# Side-chain swaps in an antibody Fv against an Anaeromyxobacter immunity repressor

The target was the immunity repressor protein from Anaeromyxobacter.

Target sequence: MATKTKTQRDPRREELRRLGERVREHRRGRGMTQEALAEALDLSVAYVSLIERGGRNPPYTTVVAIARALGIPATRIVAED

Starting Fv, with VH and VL each numbered sequentially: VH: EVQLQESGTELVKPGASVKISCKASGYTFTDYGMHWVKQRPEQGLEWIGYIFPFDDEIKYNEKFKVKATLTADQSSSTAYMQLNSLTSEDSAVYFCKRSTHLFTGFDYWGQGTTLTVSS VL: DIELTQSPSSLSASLGGKVTITCKASQDVRNYLGWYQHKPGKGPRLLIHYASNLAPGIPSRFRGSGSGRDYSFSISNLEGGDIATYYCLQRGGKYTFGGGTKLEIK

The two are predicted to dock like this:
Amino acid sequence: MATKTKTQRDPRREELRRLGERVREHRRGRGMTQEALAEALDLSVAYVSLIERGGRNPPYTTVVAIARALGIPATRIVAED
Amino acid sequence: EVQLQESGTELVKPGASVKISCKASGYTFTDYGMHWVKQRPEQGLEWIGYIFPFDDEIKYNEKFKVKATLTADQSSSTAYMQLNSLTSEDSAVYFCKRSTHLFTGFDYWGQGTTLTVSS
Amino acid sequence: DIELTQSPSSLSASLGGKVTITCKASQDVRNYLGWYQHKPGKGPRLLIHYASNLAPGIPSRFRGSGSGRDYSFSISNLEGGDIATYYCLQRGGKYTFGGGTKLEIK
């Protein structure tokens, strides 16, 4: 019997998706809207939404600012496990 | 190195329009917003507005909504401000300023563009 | 729109002394308030962000405090290089600058 291969996702796209999910989860856990986070970051709401959906790789300084706005260490956003 | 290079000094007639540029380098232009600020010695600093080049989101100070038009060109990494129907009240130094995240405090300004409206 | 009332409009002080400037907002600005130094011929320089945090490279003799609508900024151990105009800035969606405080040192 022939062995079947599994479909694989792009690892870089998956990393950005997981980063975005962690941002969204912590933001929601703080009761913060995307608008409030965008305000603290001095960015557009659409840009924040795109980060949360894994559609944008934010610069490191933005990741640090997100972590500070959410009151968590940056490692909770960029590095799990 | 983050740099914001503005267009040079402008001398213009009343009633004309002028377009001031702010060319960004040293960072990804579409990852930050751009603010514009008016400075006059007697009136201090006034915020004009903000554009986010990624999606062209724009916010204006109501005082400047008719006076100023903000645009951005992603391909040249340049933000623009057009000032219309110029009067002597528009003579000022105009700064562009990149987004400053509230919690990190990295702050970058252009060198300023001096506009003189001569009657 | 949010208004900022900055006081006083001017100050005169001695080298080595201390000054305090206040900024009152028309509504709660949730510590979204910064302090800027502006000298003629130069761009504004951020000193304090988020009401009390020093910007990168700013010495600790600059200090910010406050919450809600009421904010304060102080400079200790005044130096000649501190001669400037100082502004508070709020940034809740839209920016508002205070009217400025001109500092002279005698």

All structures, and all gains or losses in binding, were computed rather than measured.

## Contacts around target Y47 and D42

The first variant combined VH Y32F and VH F54R, and its predicted binding was greatly reduced. In the starting design, VH Y32 of CDR-H1 lay against target P59 and hydrogen-bonded to target T61, while VH F54 of CDR-H2 rested on target Y47, L50 and R56. The variant could not be placed reliably on the target, so its contacts were unknown. Phenylalanine lacks the tyrosine hydroxyl, and arginine would bring a positive charge close to target R56. Either swap might have been responsible, and the starting design remained the parent.

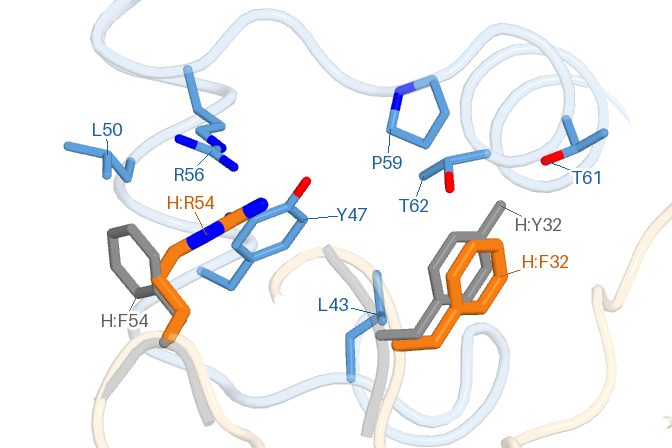
VH Y32F and F54R overlaid on the parent's pose near target Y47, R56, P59 and T61, with old side chains in gray, new ones in orange and target residues in blue. Here and below, any dashes link polar atoms that lie close in one sampled model; a bond that most other predictions lack is treated as absent in the text.

Pairing VH S99V with VL G92F also reduced predicted binding sharply. VH S99, in CDR-H3, had sat against target D42 and formed a hydrogen bond to its backbone. VL G92, in CDR-L3, had only grazed target E39. No dependable model of the complex emerged. Valine cannot hydrogen-bond through its side chain, and a phenyl ring needs far more room than glycine, so lost polar bonding and crowding were both plausible causes. The pair was dropped.

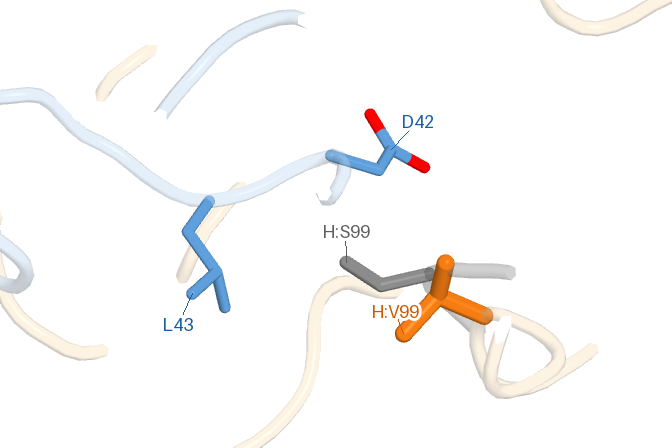
VH S99V beside target D42 and L43.

With VH D31W and VH L102M together, predicted binding was again much reduced, and neither swap was kept. VH D31 of CDR-H1 had made a salt bridge with target R56 and a hydrogen bond to target Y47, and had lain against target Y47 and P59. VH L102 of CDR-H3 had touched target A40 and shared a main-chain hydrogen bond with it. The variant's position on the target was uncertain. Replacing a paired charge with a bulky indole seemed more disruptive than exchanging two similarly sized hydrophobic residues, but this variant could not separate the effects.

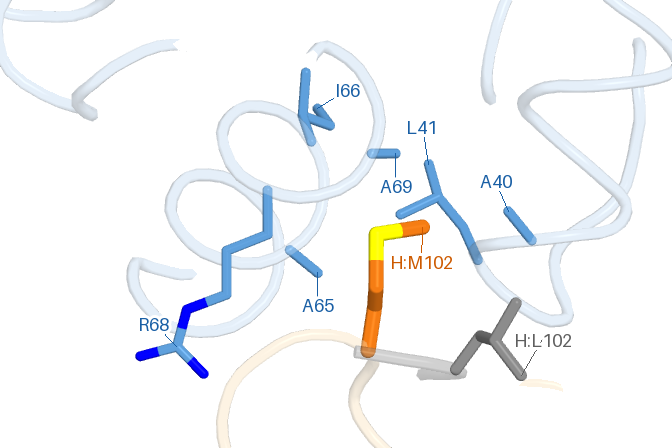
VH L102M overlaid on the parent's pose among target A40, L41, A65, R68 and A69.

## The target loop from D42 to S44

VH T100S, in CDR-H3, left predicted binding essentially unchanged. Both threonine and serine hydrogen-bonded to target D42 through their own backbone. Because that bond did not involve the side chain, the threonine methyl group was probably dispensable. The parent kept its threonine.

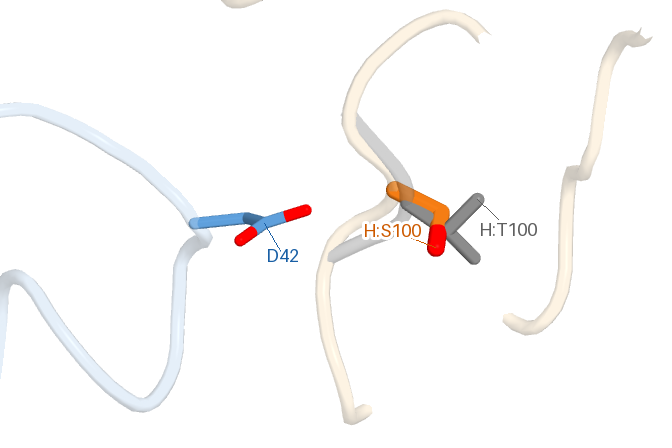
VH T100S next to target D42.

The variant carrying VH F52Y and VH F103S showed a large reduction in predicted binding and was discarded. The ring of VH F52, in CDR-H2, had covered target L43, S44 and Y47. VH F103, in CDR-H3, had leaned on target R68 and A69, with a hydrogen bond from its backbone to R68. The new contacts could not be modelled with confidence. An added hydroxyl might have fitted poorly at VH 52, or serine might have left too little contact surface at VH 103.

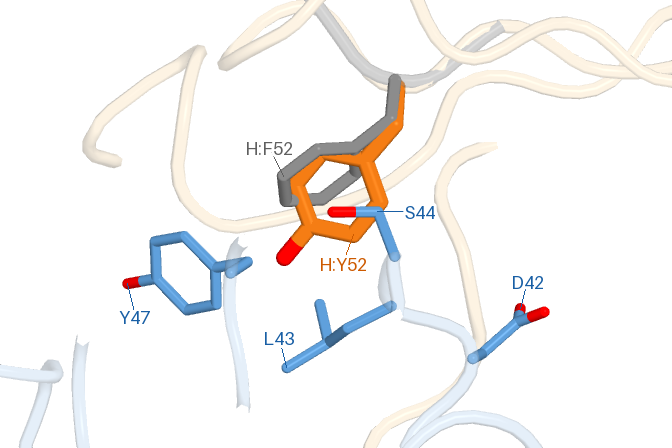
VH F52Y overlaid on the parent's pose beside target D42, L43, S44 and Y47.

Predicted binding was about the same after VH Y50H, in CDR-H2. The tyrosine had hydrogen-bonded to the backbone of target D42, whereas the shorter histidine scarcely reached that residue. VH H101 also lost its contact with target L43. Several other VH and VL residues engaged target D42 in the parent, which may explain why one bond could be spared. The swap was not adopted.

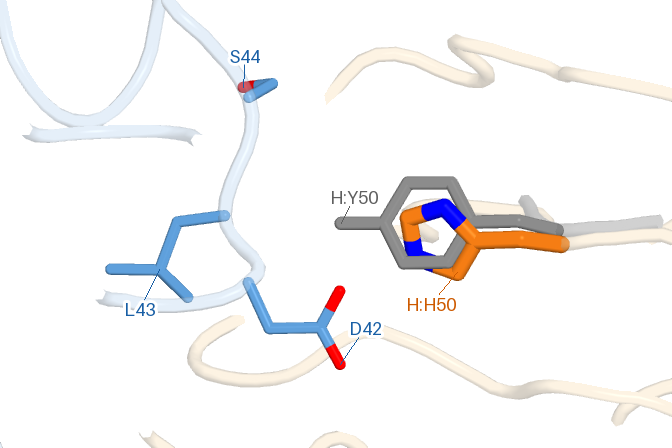
VH Y50H near target D42, L43 and S44.

Combining VH F52L with VL G92S reduced predicted binding severely, so the parent stood. No trustworthy arrangement of the complex was obtained. Leucine is hydrophobic but lacks the flat face that VH F52 had presented to target L43, S44 and Y47. Serine added a side chain where VL G92 had barely met target E39, and could have restricted the shape of CDR-L3. Both positions had now featured in two unfavorable pairs, but neither had been changed alone.

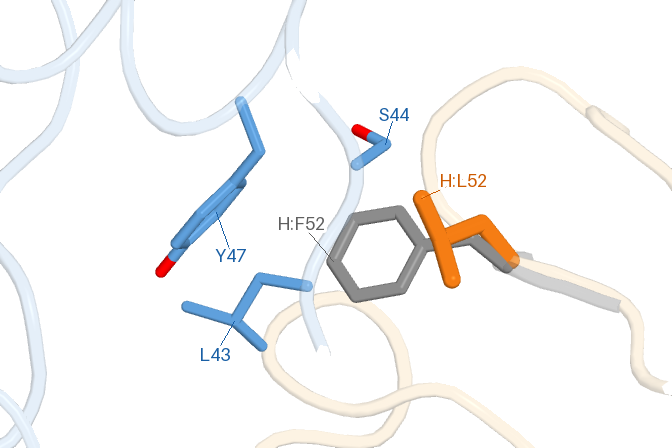
VH F52L overlaid on the parent's pose against target L43, S44 and Y47.

## CDR-H3 between target D42 and the T61–A69 helix

VH T104I improved predicted binding. The threonine had touched target V64 and A65, and isoleucine kept both contacts while extending to target T61 and R68 along the same helix. Isoleucine is branched like threonine but larger and fully nonpolar. It probably better suited a surface formed by valine, alanine and the carbon atoms of threonine and arginine side chains. This variant became the parent.

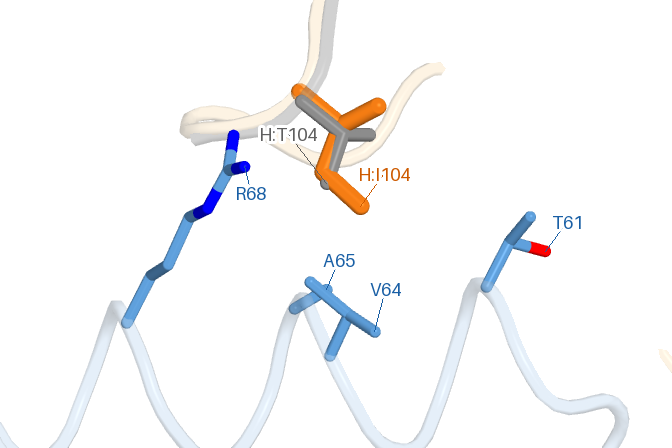
VH T104I against target T61, V64, A65 and R68.

On the new parent, VH T100S once more left predicted binding unchanged. The bond from the VH backbone to target D42 persisted with serine, supporting the view that this position contributed mainly through its main chain. Threonine was again retained.

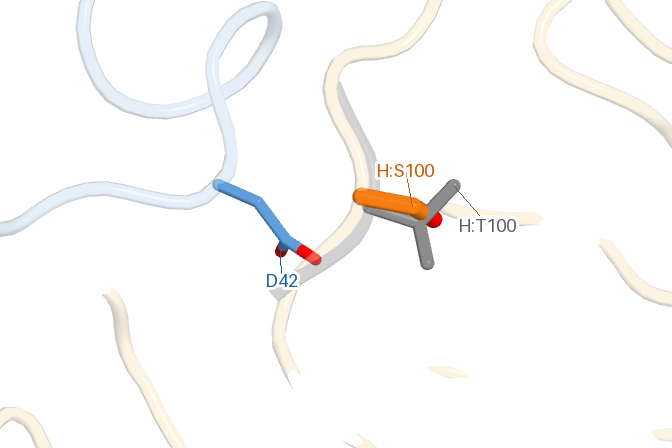
VH T100S and the neighboring target D42.

## The flanks at target Y47 and E39

VH F54Y gave practically unchanged predicted binding and was not carried forward. Phenylalanine had contacted target Y47, L50 and R56, but tyrosine kept only L50, and its hydroxyl gained no hydrogen bond to the target. That the lost contacts cost so little suggested that broad aromatic packing at VH 54 was not essential.

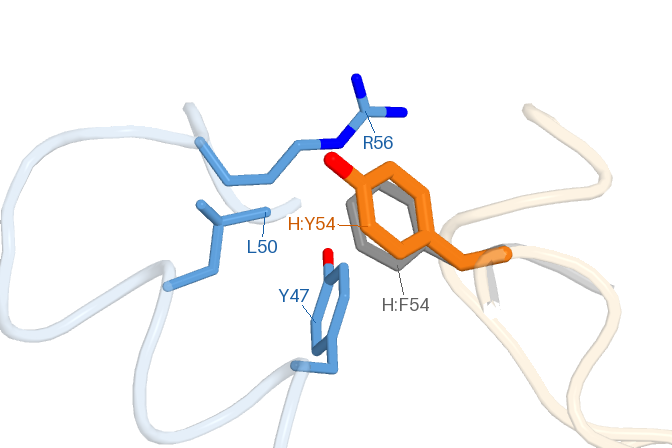
VH F54Y near target Y47, L50 and R56.

Predicted binding was improved by the combination of VH D56G and VL G93K, and both swaps passed into the parent. VH 56, in CDR-H2, had no consistent contact with the target as either aspartate or glycine. At VL 93, in CDR-L3, lysine made the same hydrogen bond from its backbone to target E39 as glycine had. These contacts therefore did not explain the gain. Removing an acid and adding a base might have suited the acidic patch around target E39 and D42, or glycine might have eased a turn in CDR-H2. Neither swap could be credited individually.

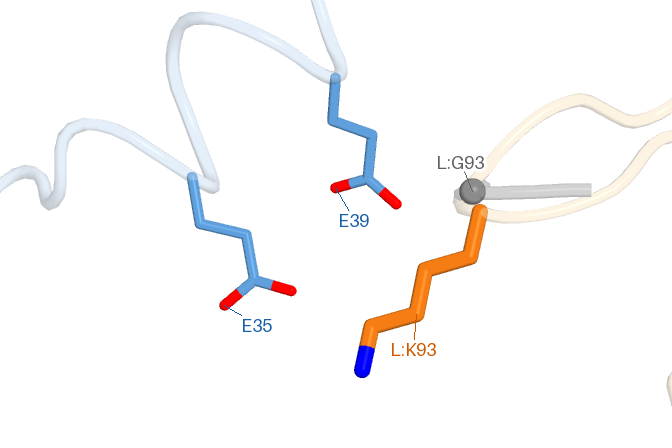
VL G93K with target E35 and E39.

The single swap VH F54L improved predicted binding further and defined the next parent. By this stage the phenylalanine lay on target Y47 and L50, and leucine retained only Y47, so additional contact could not account for the result. A smaller, nonaromatic side chain may have settled more comfortably against target Y47. This reading was consistent with the tyrosine variant, which had also shed contacts without an evident penalty.

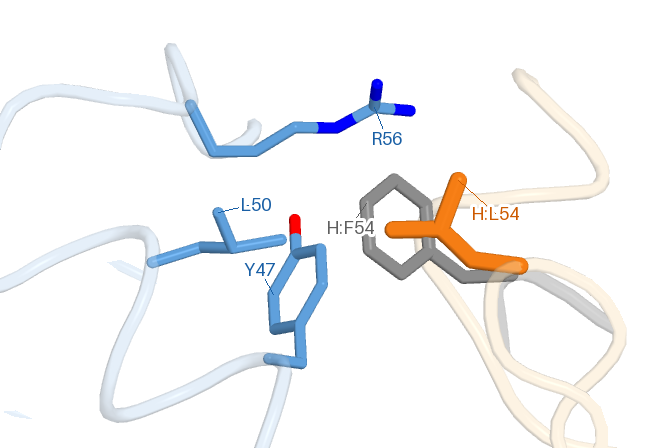
VH F54L beside target Y47, L50 and R56.

VH D31S, made alone, reduced predicted binding drastically and was rejected. The aspartate had still held its salt bridge to target R56, its hydrogen bond to target Y47 and its packing on target Y47 and P59. With serine, no convincing bound structure was found. Serine is small and polar but uncharged, which pointed to the carboxylate as the important feature. Loss of the same group could also have accounted for the earlier variant containing VH D31W.

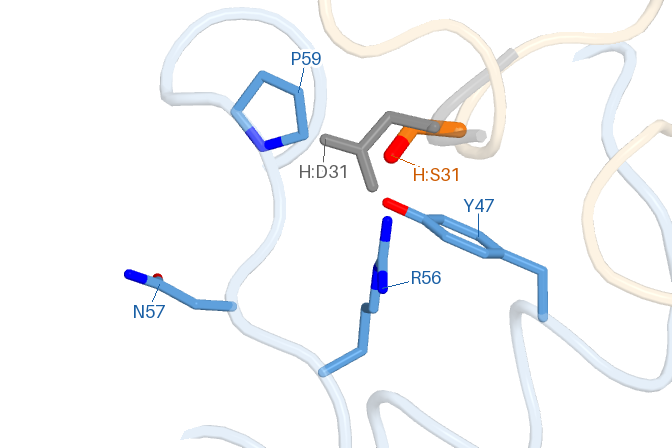
VH D31S overlaid on the parent's pose among target Y47, R56, N57 and P59.

## The tip of CDR-H3

VH L102N made no appreciable difference to predicted binding. Asparagine preserved the main-chain bond to target A40 and exchanged the leucine's packing on that residue for hydrogen bonds to the backbone of target E39 and A40. Elsewhere, VH D55, VH F103 and VL Y95 gained packing on target A46, A40 and D42, respectively. However, VH H35 no longer packed against target D42, and VH Y50 and VL R91 lost their bonds to the backbone of target D42 and A40, respectively. The gains and losses apparently balanced, and leucine stayed.

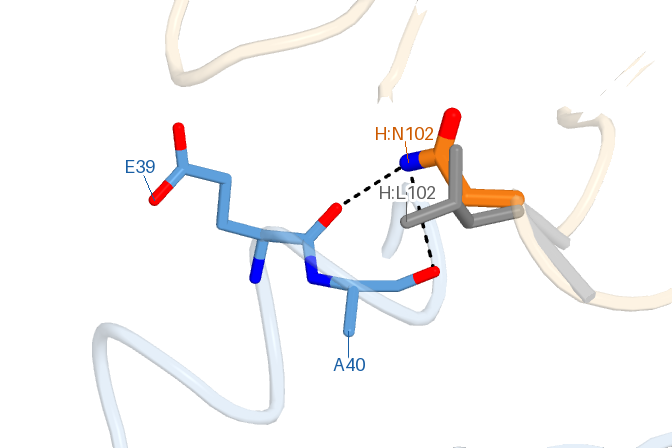
VH L102N next to target E39 and A40.

Predicted binding was likewise about unchanged with VH F103N, which was not retained. Asparagine kept both the packing on target R68 and the bond from the VH backbone to it. It gave up contact with target A69 but hydrogen-bonded to the backbone of target A65, while VH D55 came to touch target A46. The amide probably compensated for the missing ring. An aromatic residue was thus not required here, although this did not establish whether the shorter serine would have been tolerated alone.

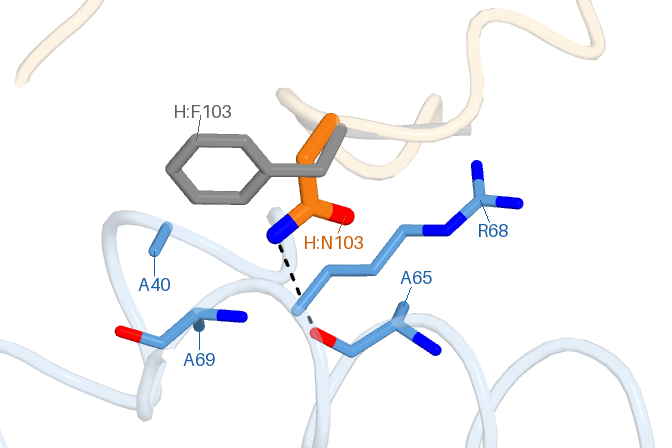
VH F103N among target A40, A65, R68 and A69.

## What the target wants from a binder

The best design carried VH F54L, D56G and T104I together with VL G93K. Its predicted binding was greatly improved over the start, and its interface was modelled with confidence.

Final Fv: VH: EVQLQESGTELVKPGASVKISCKASGYTFTDYGMHWVKQRPEQGLEWIGYIFPLDGEIKYNEKFKVKATLTADQSSSTAYMQLNSLTSEDSAVYFCKRSTHLFIGFDYWGQGTTLTVSS VL: DIELTQSPSSLSASLGGKVTITCKASQDVRNYLGWYQHKPGKGPRLLIHYASNLAPGIPSRFRGSGSGRDYSFSISNLEGGDIATYYCLQRGKKYTFGGGTKLEIK

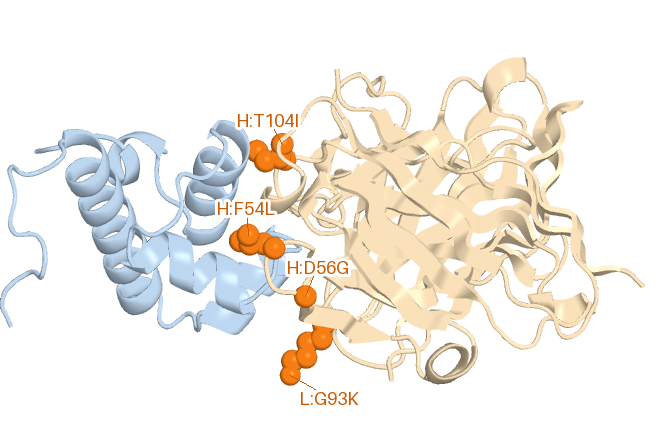
The final complex, with the target in pale blue, the Fv in pale orange and side chains that differ from the start as orange spheres.

The predictions favored aspartate at VH 31, paired with target R56 and Y47, and a larger, branched hydrophobic residue at VH 104, against target V64, A65 and R68. At VH 54, they preferred leucine to an aromatic ring beside target Y47. Glycine at VH 56 and lysine at VL 93 were supported only as a pair.

The modelled interface also surrounded target D42 with polar partners, including VH H35, Y50 and S99 and VL Y95. VH H101 hydrogen-bonded to target L41 and T62, and VL R91 to the backbone of target E39 and A40. VH 100, 102 and 103 bonded through their main chains and tolerated some polar replacements, as did VH 50 with histidine, though none brought a predicted gain.

Above all, the predictions argued against removing the negative charge at VH 31. They also suggested keeping tyrosine at VH 32, phenylalanine at VH 52, serine at VH 99 and glycine at VL 92, with less certainty, because those positions had been changed only in pairs.